Fitting a nanobody to a DUF1871 protein

How does a binder grip a surface that mixes oily side chains with charged ones? This site on a DUF1871 domain-containing protein from Devosia sets leucines among arginines, across helices and loops. Covering a leucine is generally favorable, but a covered charge needs partners to replace the water it loses.

The target sequence: MTLNLRRVEQALWKDWDPIGVHAMGGPRDEYDSYAPTVLRMLLAGTTEEELVTHLHAIETEQMGLDGARPYRAARALLRLALERGDGPTRSRV

The starting nanobody: QVQLQESGGGLVQAGGSLRLSCAASGSISSNAIMGWYRQAPGKQREFVAISYGGESEYAGSVKGRFTISRDNAKNTVYLQMNSLEPEDTAVYYCNVNSRRGDYWGQGTQVTVSA

Modelled complex:
């Protein structure tokens, strides 16, 4: 599994989707502008709470939402970091 | 497709310094994130530092001791490691993360003796 910008974009669309664009058949790139910062946070070993805080600030400050903190979305994004590949093979059995 | 070659590892006494280099070949966007990770025997690979857009981020355990720098003209990232401790002993891996992929070097051994 590869952690990259495309994977983060897909996860924001699939697992975050705070305004419900997915259900309405709206643009698949609706959340792409948020992906670069999230990717950098994941690459640097962000915590669940830091990531939740970041996503929630977008929801409240940019989208005008007033909902629960997005722990499910944050966990889905963190799984991308956990599933990241080991790099080139230098393995010994 | 990106190929990465690390250099500069070796054996050093505690308190010493090393400078790692990683040269990338192939086409790399200036927007790619370049960084360093490390893995000690029997442990999971851990974040050390990344460089992106003129900014840098560090793991807490190395902040103030390690400095990442980047020469975009040479497609090269560096890790200056000062005040080395035995706990810094690991294989250090260069990484390039771009829109198209997540590329790793082969690793360079750093050993810090007490």
């Amino acid at each position: 599994m590869t952690l990259n910008l495309r994977r983060v974009e897909q996860a924001l669309w699939k697992d975050w989707d705070p305004i419900g664009v997915h259900a309405m058949g709206g643009p698949r790139d609706e959340y792409d502008s948020y992906a670069p910062t999230v990717l950098r946070m994941l690459l640097a070993g962000t915590t669940e709470e830091e990531l939740v805080t970041h996503l929630h600030a977008i929801e409240t400050e940019q989208m005008g939402l007033d909902g629960a903190r997005p722990y499910r979305a944050a966990r889905a994004l963190l799984r991308l970091a956990l599933e990241r590949g080991d790099g080139p093979t230098r393995s010994r059995v | 497709q990106v190929q990465l070659q690390e250099s500069g590892g070796g054996l050093v006494q505690a308190g010493g310094s090393l400078r790692l280099s990683c040269a990338a070949s192939g086409s790399i966007s200036s927007n790619a994130i370049m960084g360093w990770y490390r893995q000690a025997p029997g442990k999971q690979r851990e974040f050390v530092a990344i460089s992106y857009g003129g900014e840098s981020e560090y793991a807490g355990s190395v902040k103030g001791r390690f400095t990442i720098s980047r020469d975009n003209a040479k497609n090269t990232v560096y890790l200056q490691m000062n005040s080395l401790e035995p706990e810094d002993t690991a294989v250090y891996y260069c990484n390039v993360n771009s829109r198209r992929g997540d590329y790793w070097g082969q690793g360079t051994q750093v050993t810090v003796s007490a």

None of these binders has been made or tested; all structures and binding effects are predictions. Numbering runs sequentially along each chain, without an antibody scheme. Each step makes substitutions in the incumbent, the best binder so far.

1. Q: In CDR1, Ile33 rests on target Leu39 and Leu43. In CDR2, Tyr52 lies against target Arg40, which Glu57 grazes. Do Ile33Met, Tyr52His and Glu57Asn compromise predicted binding?
A: Yes, severely. No reliable pose emerges, so contacts cannot identify the culprit.

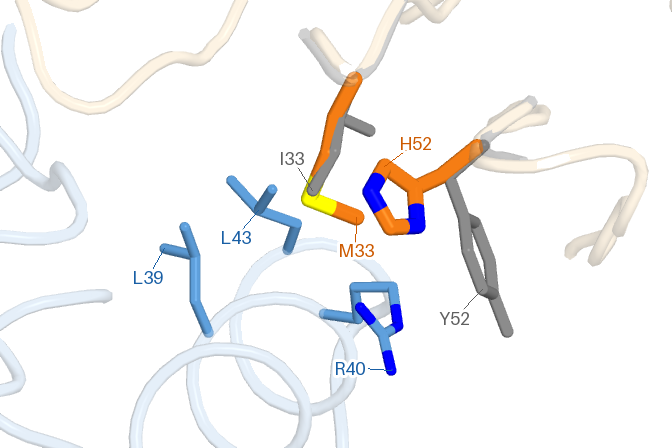
Ile33Met and Tyr52His on the earlier pose, with old side chains gray, new ones orange, and target Leu39, Arg40 and Leu43 blue. Each close-up shows one of several predicted models, with close polar atoms joined by dashes; the discussion ignores those that don't recur across predictions.

2. Q: Ile33Thr and Tyr52Leu alter the same two packing residues, while Gly101Tyr replaces a CDR3 glycine skimming target Thr2 and Asn4. Is the prediction better, worse or a tie?
A: Far worse, with no settled placement. Poorer packing is a possible cause.

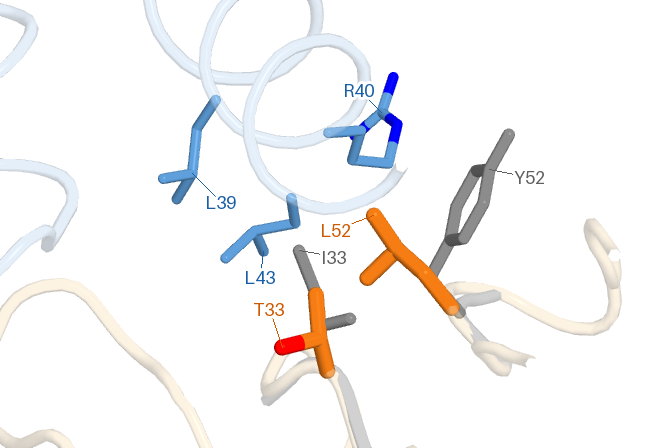
Ile33Thr and Tyr52Leu on the earlier pose, near target Leu39, Arg40 and Leu43.

3. Q: Binder Asn97 hydrogen-bonds to the target's Leu3 backbone, Arg99 pairs with target Glu9, and Tyr52 meets target Arg40. Tyr52Trp, Asn97Gln and Arg99Gln: keep or toss?
A: Toss; predicted binding falls sharply and the pose is uncertain. Disturbing two polar links together may be costly.

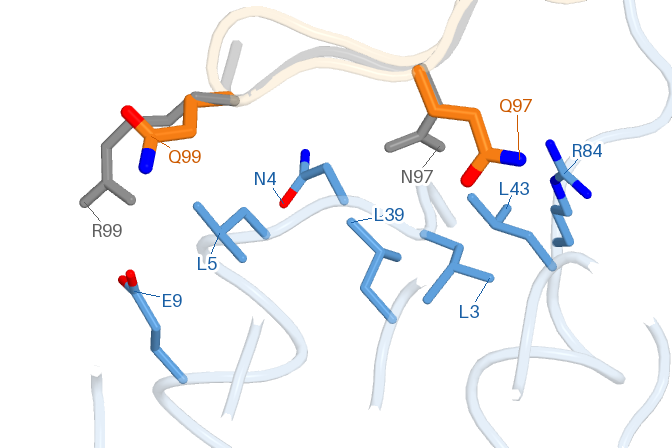
Asn97Gln and Arg99Gln on the earlier pose, beside target Leu3 and Glu9.

4. Q: Binder Ser56 has no lasting contact, while Ser98 and Gly101 just brush target Asn4. Would Ser56Thr, Ser98Thr and Gly101Arg make modelled binding better or worse?
A: Better, and all three carry forward. None holds a steady contact, but the binder shifts. Its framework Arg45 gains a salt bridge to target Asp86 and a backbone hydrogen bond to Gly87, while Arg99 loses its bridge to target Glu9. The benefit seems indirect.

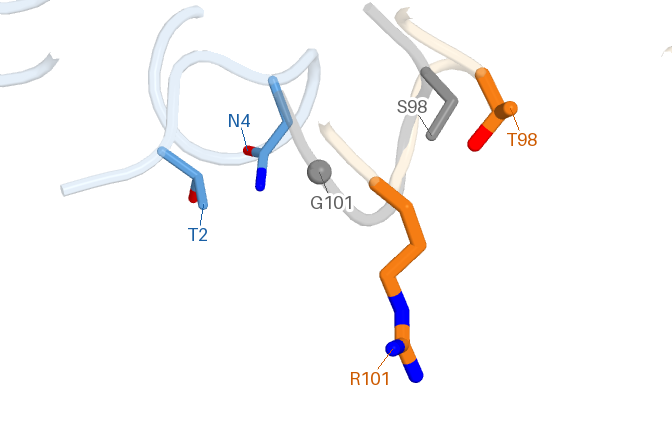
Ser98Thr and Gly101Arg near target Thr2 and Asn4.

5. Q: Binder Asn95 hydrogen-bonds to target Arg84, Asp102 forms a salt bridge with it, and Ile33 now touches target Arg40 and Leu43. Is predicted binding better with Ile33Leu, Asn95Gly and Asp102Ser?
A: No, much worse, with no dependable pose. Depriving that arginine of two partners is a plausible reason.

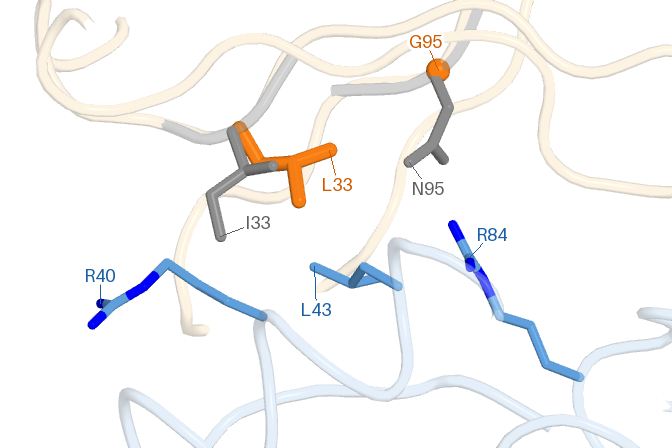
Ile33Leu and Asn95Gly on the earlier pose, with target Arg40, Leu43 and Arg84.

6. Q: Tyr52Thr, Arg99Tyr and Asp102Leu replace residues touching target Arg40, Leu5 and Arg84, respectively. Is computed binding stronger or weaker?
A: Far weaker, and the binder finds no clear position. Leucine cannot form aspartate's salt bridge, though any of the three could contribute.

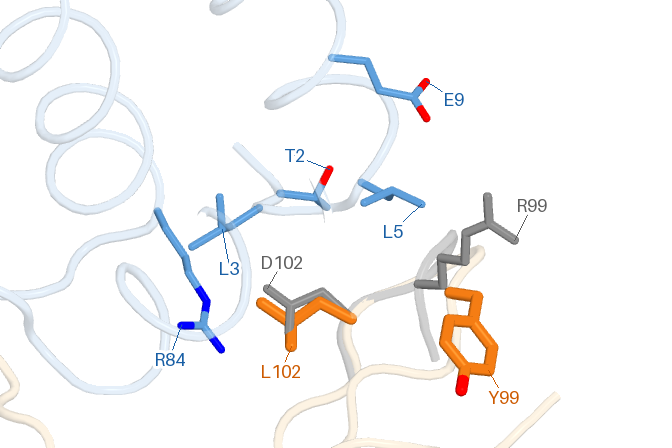
Arg99Tyr and Asp102Leu on the earlier pose, near target Leu5, Glu9 and Arg84.

7. Q: Binder Glu57 now pairs with target Arg92, Arg99 shares a backbone hydrogen bond with target Leu5, and Arg101 has no regular partner. Do Glu57Asp, Arg99Pro and Arg101Gly compromise binding?
A: Yes, the predicted loss is large. The pose shifts, Asp57 makes no salt bridge, and Pro99 touches target Leu5 without the hydrogen bond. Aspartate's shorter reach and proline's missing amide hydrogen may both matter.

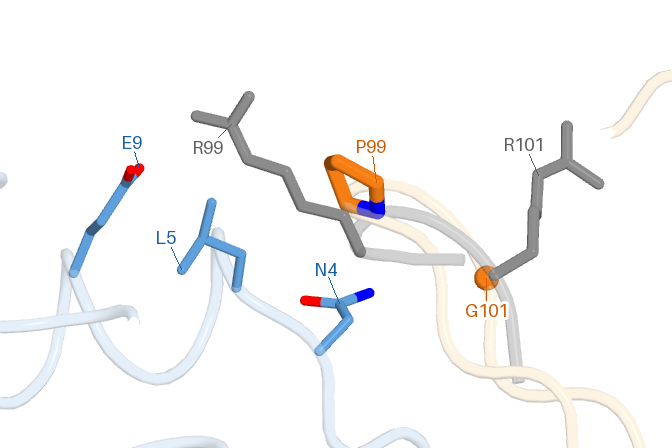
Arg99Pro and Arg101Gly beside target Asn4, Leu5 and Glu9.

8. Q: Ile50Glu, Tyr52Val and Asn97Phe change residues lying against target Ala44, Arg40 and Leu43, respectively. Better, worse or a tie?
A: Much worse in the prediction, with no trustworthy pose. Phenylalanine cannot reproduce asparagine's hydrogen bond, and glutamate may be ill suited beside alanine.

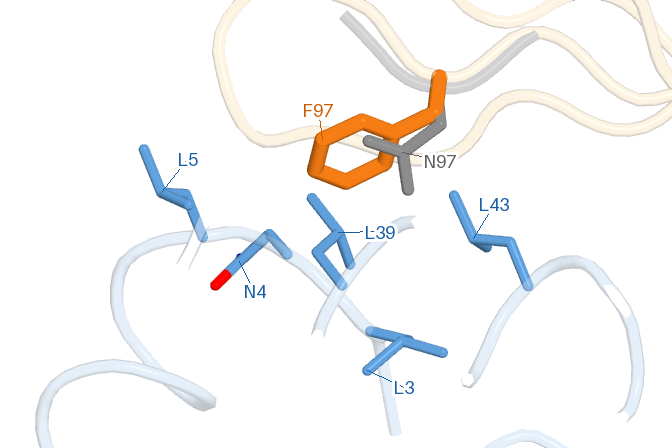
Asn97Phe on the earlier pose, among target Leu3, Leu39 and Leu43.

9. Q: Binder Arg99 leans on target Leu5 and bonds to its backbone. Arg99Tyr alone: keep or toss?
A: Keep; predicted binding improves. Tyr99 lies along target Leu5, Arg6 and Glu9, making backbone hydrogen bonds with the first two and a hydrogen bond to Glu9. Its ring probably supplies a broad packing face while its hydroxyl satisfies the acid. The loss in step 6 therefore likely involves the accompanying substitutions.

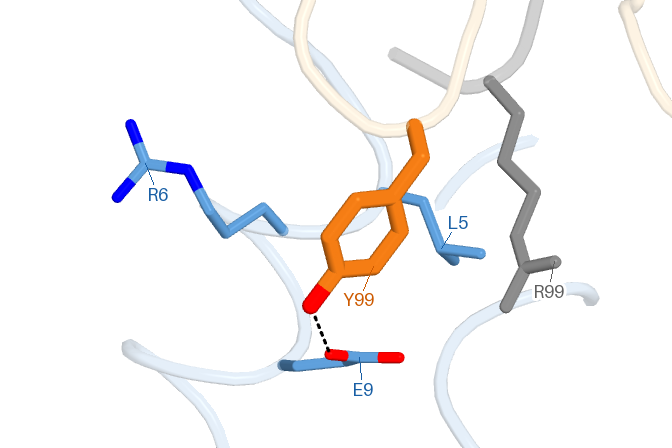
Arg99Tyr with target Leu5, Arg6 and Glu9.

10. Q: Binder Ile33 touches target Leu39, Arg40 and Leu43, Tyr52 hydrogen-bonds to that arginine, and Arg100 sits against target Arg6. Would Ile33Val, Tyr52His and Arg100Ser bind better or worse than the incumbent?
A: Better, by prediction, and all three stay. Val33 retains target Leu43, while His52 keeps the bond to target Arg40 and adds packing with Pro36. Ser100 preserves a backbone hydrogen bond to target Asn4 and removes a positive charge beside Arg6. Less repulsion may help, but no substitution is isolated.

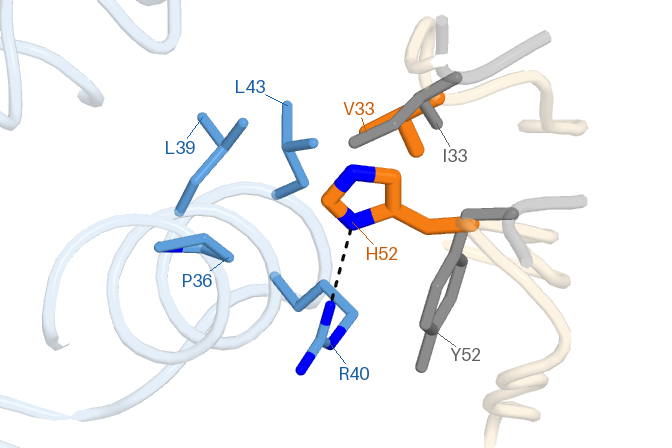
Ile33Val and Tyr52His near target Pro36, Leu39, Arg40 and Leu43.

11. Q: Binder Asn95 bonds to target Arg84, Thr98 grazes target Asn4 and Leu5, and Tyr99 covers target Leu5, Arg6 and Glu9. Do Asn95Ser, Thr98Tyr and Tyr99Gln improve binding?
A: No, it is predicted to be far worse, and the pose is unresolved. Losing the ring at 99 or shortening residue 95 could explain it.

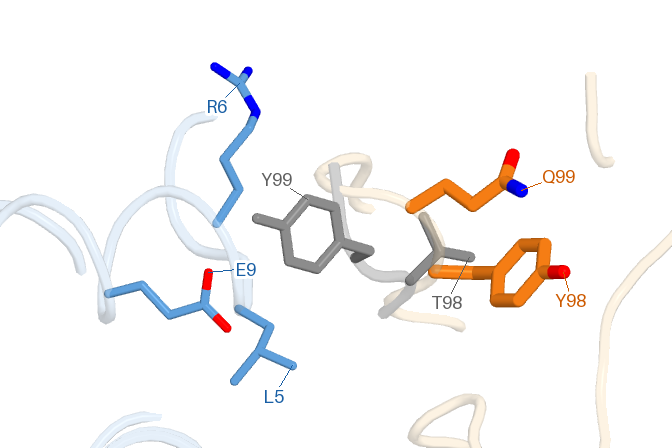
Tyr99Gln and Thr98Tyr on the earlier pose, beside target Leu5, Arg6 and Glu9.

12. Q: Binder Ser100 bonds to target Asn4, Asp102 pairs with target Arg84, and Tyr103 has no consistent contact. With Ser100Gly, Asp102Glu and Tyr103Thr, is expected binding stronger or weaker?
A: Much weaker, without a convincing pose. Glutamate keeps the charge but may misplace it, and glycine may loosen the loop.

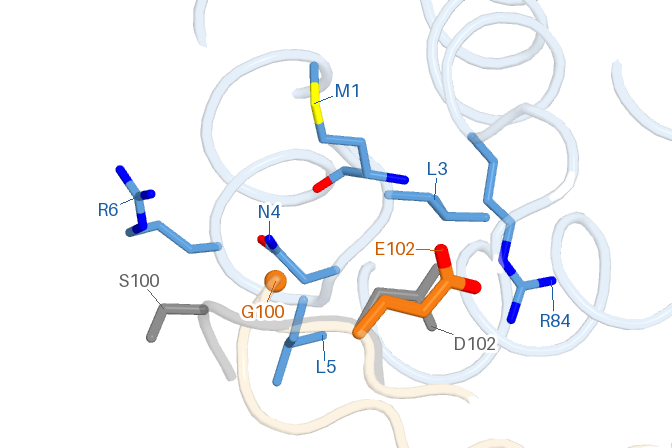
Asp102Glu and Ser100Gly on the earlier pose, near target Asn4 and Arg84.

13. Q: Binder Glu55 rests on target Arg40, Glu57 skims target Ala44, and Asn97 bonds to the target's Leu3 backbone. Do Glu55Ile, Glu57Asp and Asn97Asp compromise modelled binding?
A: Yes, greatly, leaving no reliable placement. Aspartate has asparagine's shape but lacks its side-chain hydrogen-bond donor, which may be the trouble.

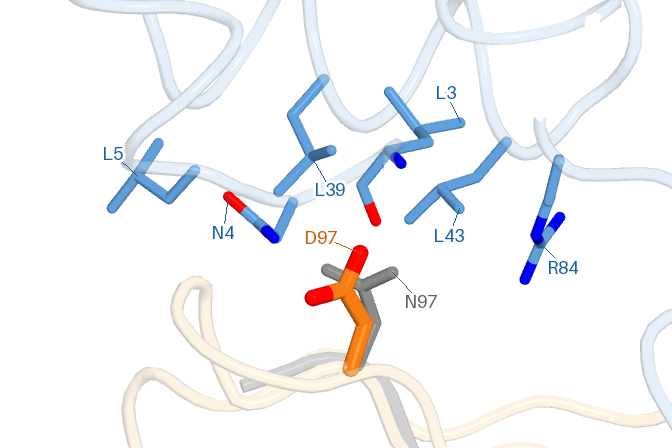
Asn97Asp on the earlier pose, with target Leu3, Asn4 and Leu43.

14. Q: His52Phe, Asn97Asp and Ser100Arg replace hydrogen-bond partners of target Arg40, Leu3 and Asn4, respectively. Which label fits the prediction: better, worse or tie?
A: Worse, by a wide margin, with the pose in doubt. Two hydrogen bonds are probably lost, and repulsion from target Arg6 may return.

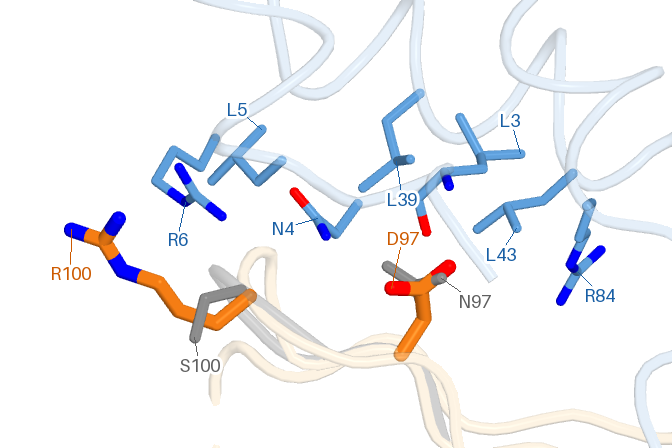
Asn97Asp and Ser100Arg on the earlier pose, beside target Leu3, Asn4 and Arg6.

15. Q: His52Tyr, Asn97Phe and Tyr99Arg alter residues bonded to target Arg40, Leu3 and Glu9, respectively. Keep or toss?
A: Toss; computed binding drops steeply and no clear pose forms. Earlier incumbents dock with Tyr52 and Arg99, so suspicion for the lost pose falls on Phe97.

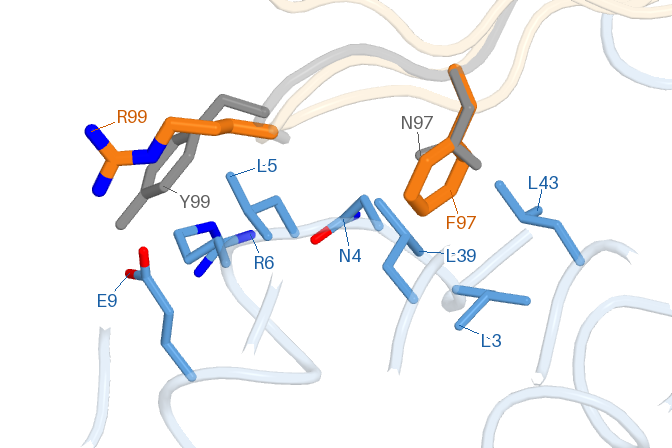
Asn97Phe and Tyr99Arg on the earlier pose, near target Leu3, Glu9 and Leu43.

16. Q: Binder Val33 touches target Leu43, Tyr99 spans target Leu5, Arg6 and Glu9, and Tyr103 lacks a steady partner. Would Val33Leu, Tyr99Leu and Tyr103Gln bind better or worse than the incumbent?
A: Far worse, as modelled, with no secure pose. Leucine at 99 offers neither ring nor hydroxyl, which may be part of the cause.

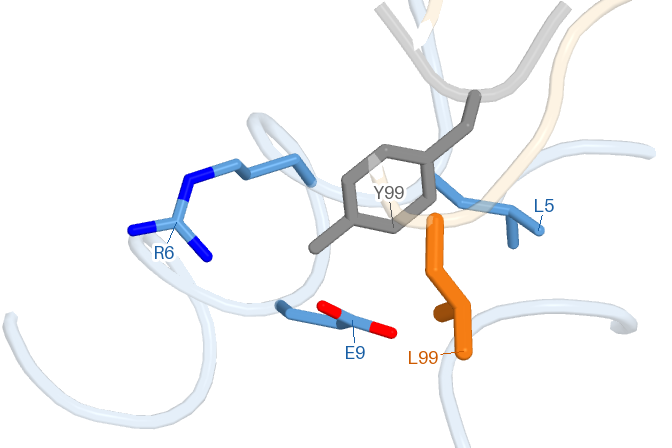
Tyr99Leu beside target Leu5, Arg6 and Glu9.

17. Q: Binder Tyr99 still covers those three target residues. Is predicted binding better with Tyr99Arg alone?
A: No, far worse, so tyrosine stays. Arg99 keeps both backbone hydrogen bonds and forms a salt bridge with target Glu9, but the packing disappears. Here the ring's fit appears to be worth more than a charge pair.

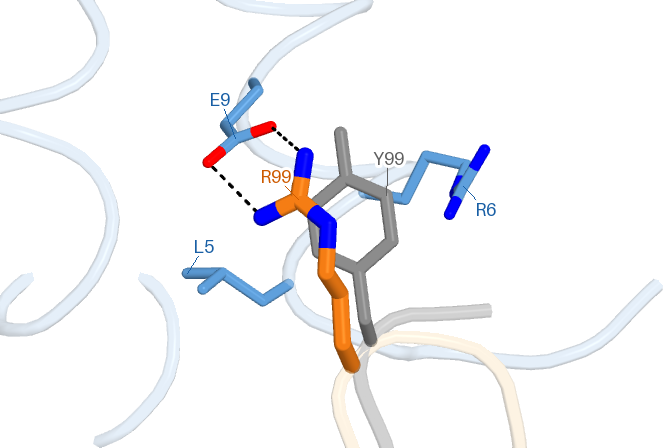
Tyr99Arg with target Leu5, Arg6 and Glu9.

The best design comes from step 10 and is predicted to bind far better than the start. It carries Ile33Val, Tyr52His, Ser56Thr, Ser98Thr, Arg99Tyr, Arg100Ser and Gly101Arg.

Its sequence: QVQLQESGGGLVQAGGSLRLSCAASGSISSNAVMGWYRQAPGKQREFVAISHGGETEYAGSVKGRFTISRDNAKNTVYLQMNSLEPEDTAVYYCNVNTYSRDYWGQGTQVTVSA

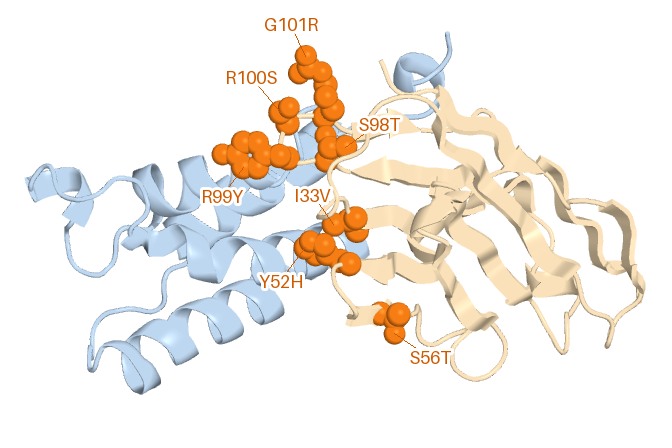
The final complex, with the target pale blue, the binder pale orange and side chains that differ from the start as orange spheres.

So what does this target want? The predictions favor tyrosine at binder position 99, against target Leu5, Arg6 and Glu9, the only preference isolated by single substitutions. They also favor keeping Asn97 for the target's Leu3 backbone, and surrounding target Arg84 with hydrogen bonds from Tyr37 and Asn95, the charge of Asp102 and the ring of Trp104. Binder valine or isoleucine at 33 suits target Leu43, histidine or tyrosine at 52 suits target Arg40, and a neutral serine at 100 avoids a like charge beside target Arg6.

The predictions argue against proline at 99 and against replacing Asn95, Asn97 or Asp102, even with close relatives, although these warnings rest on substitutions made in groups.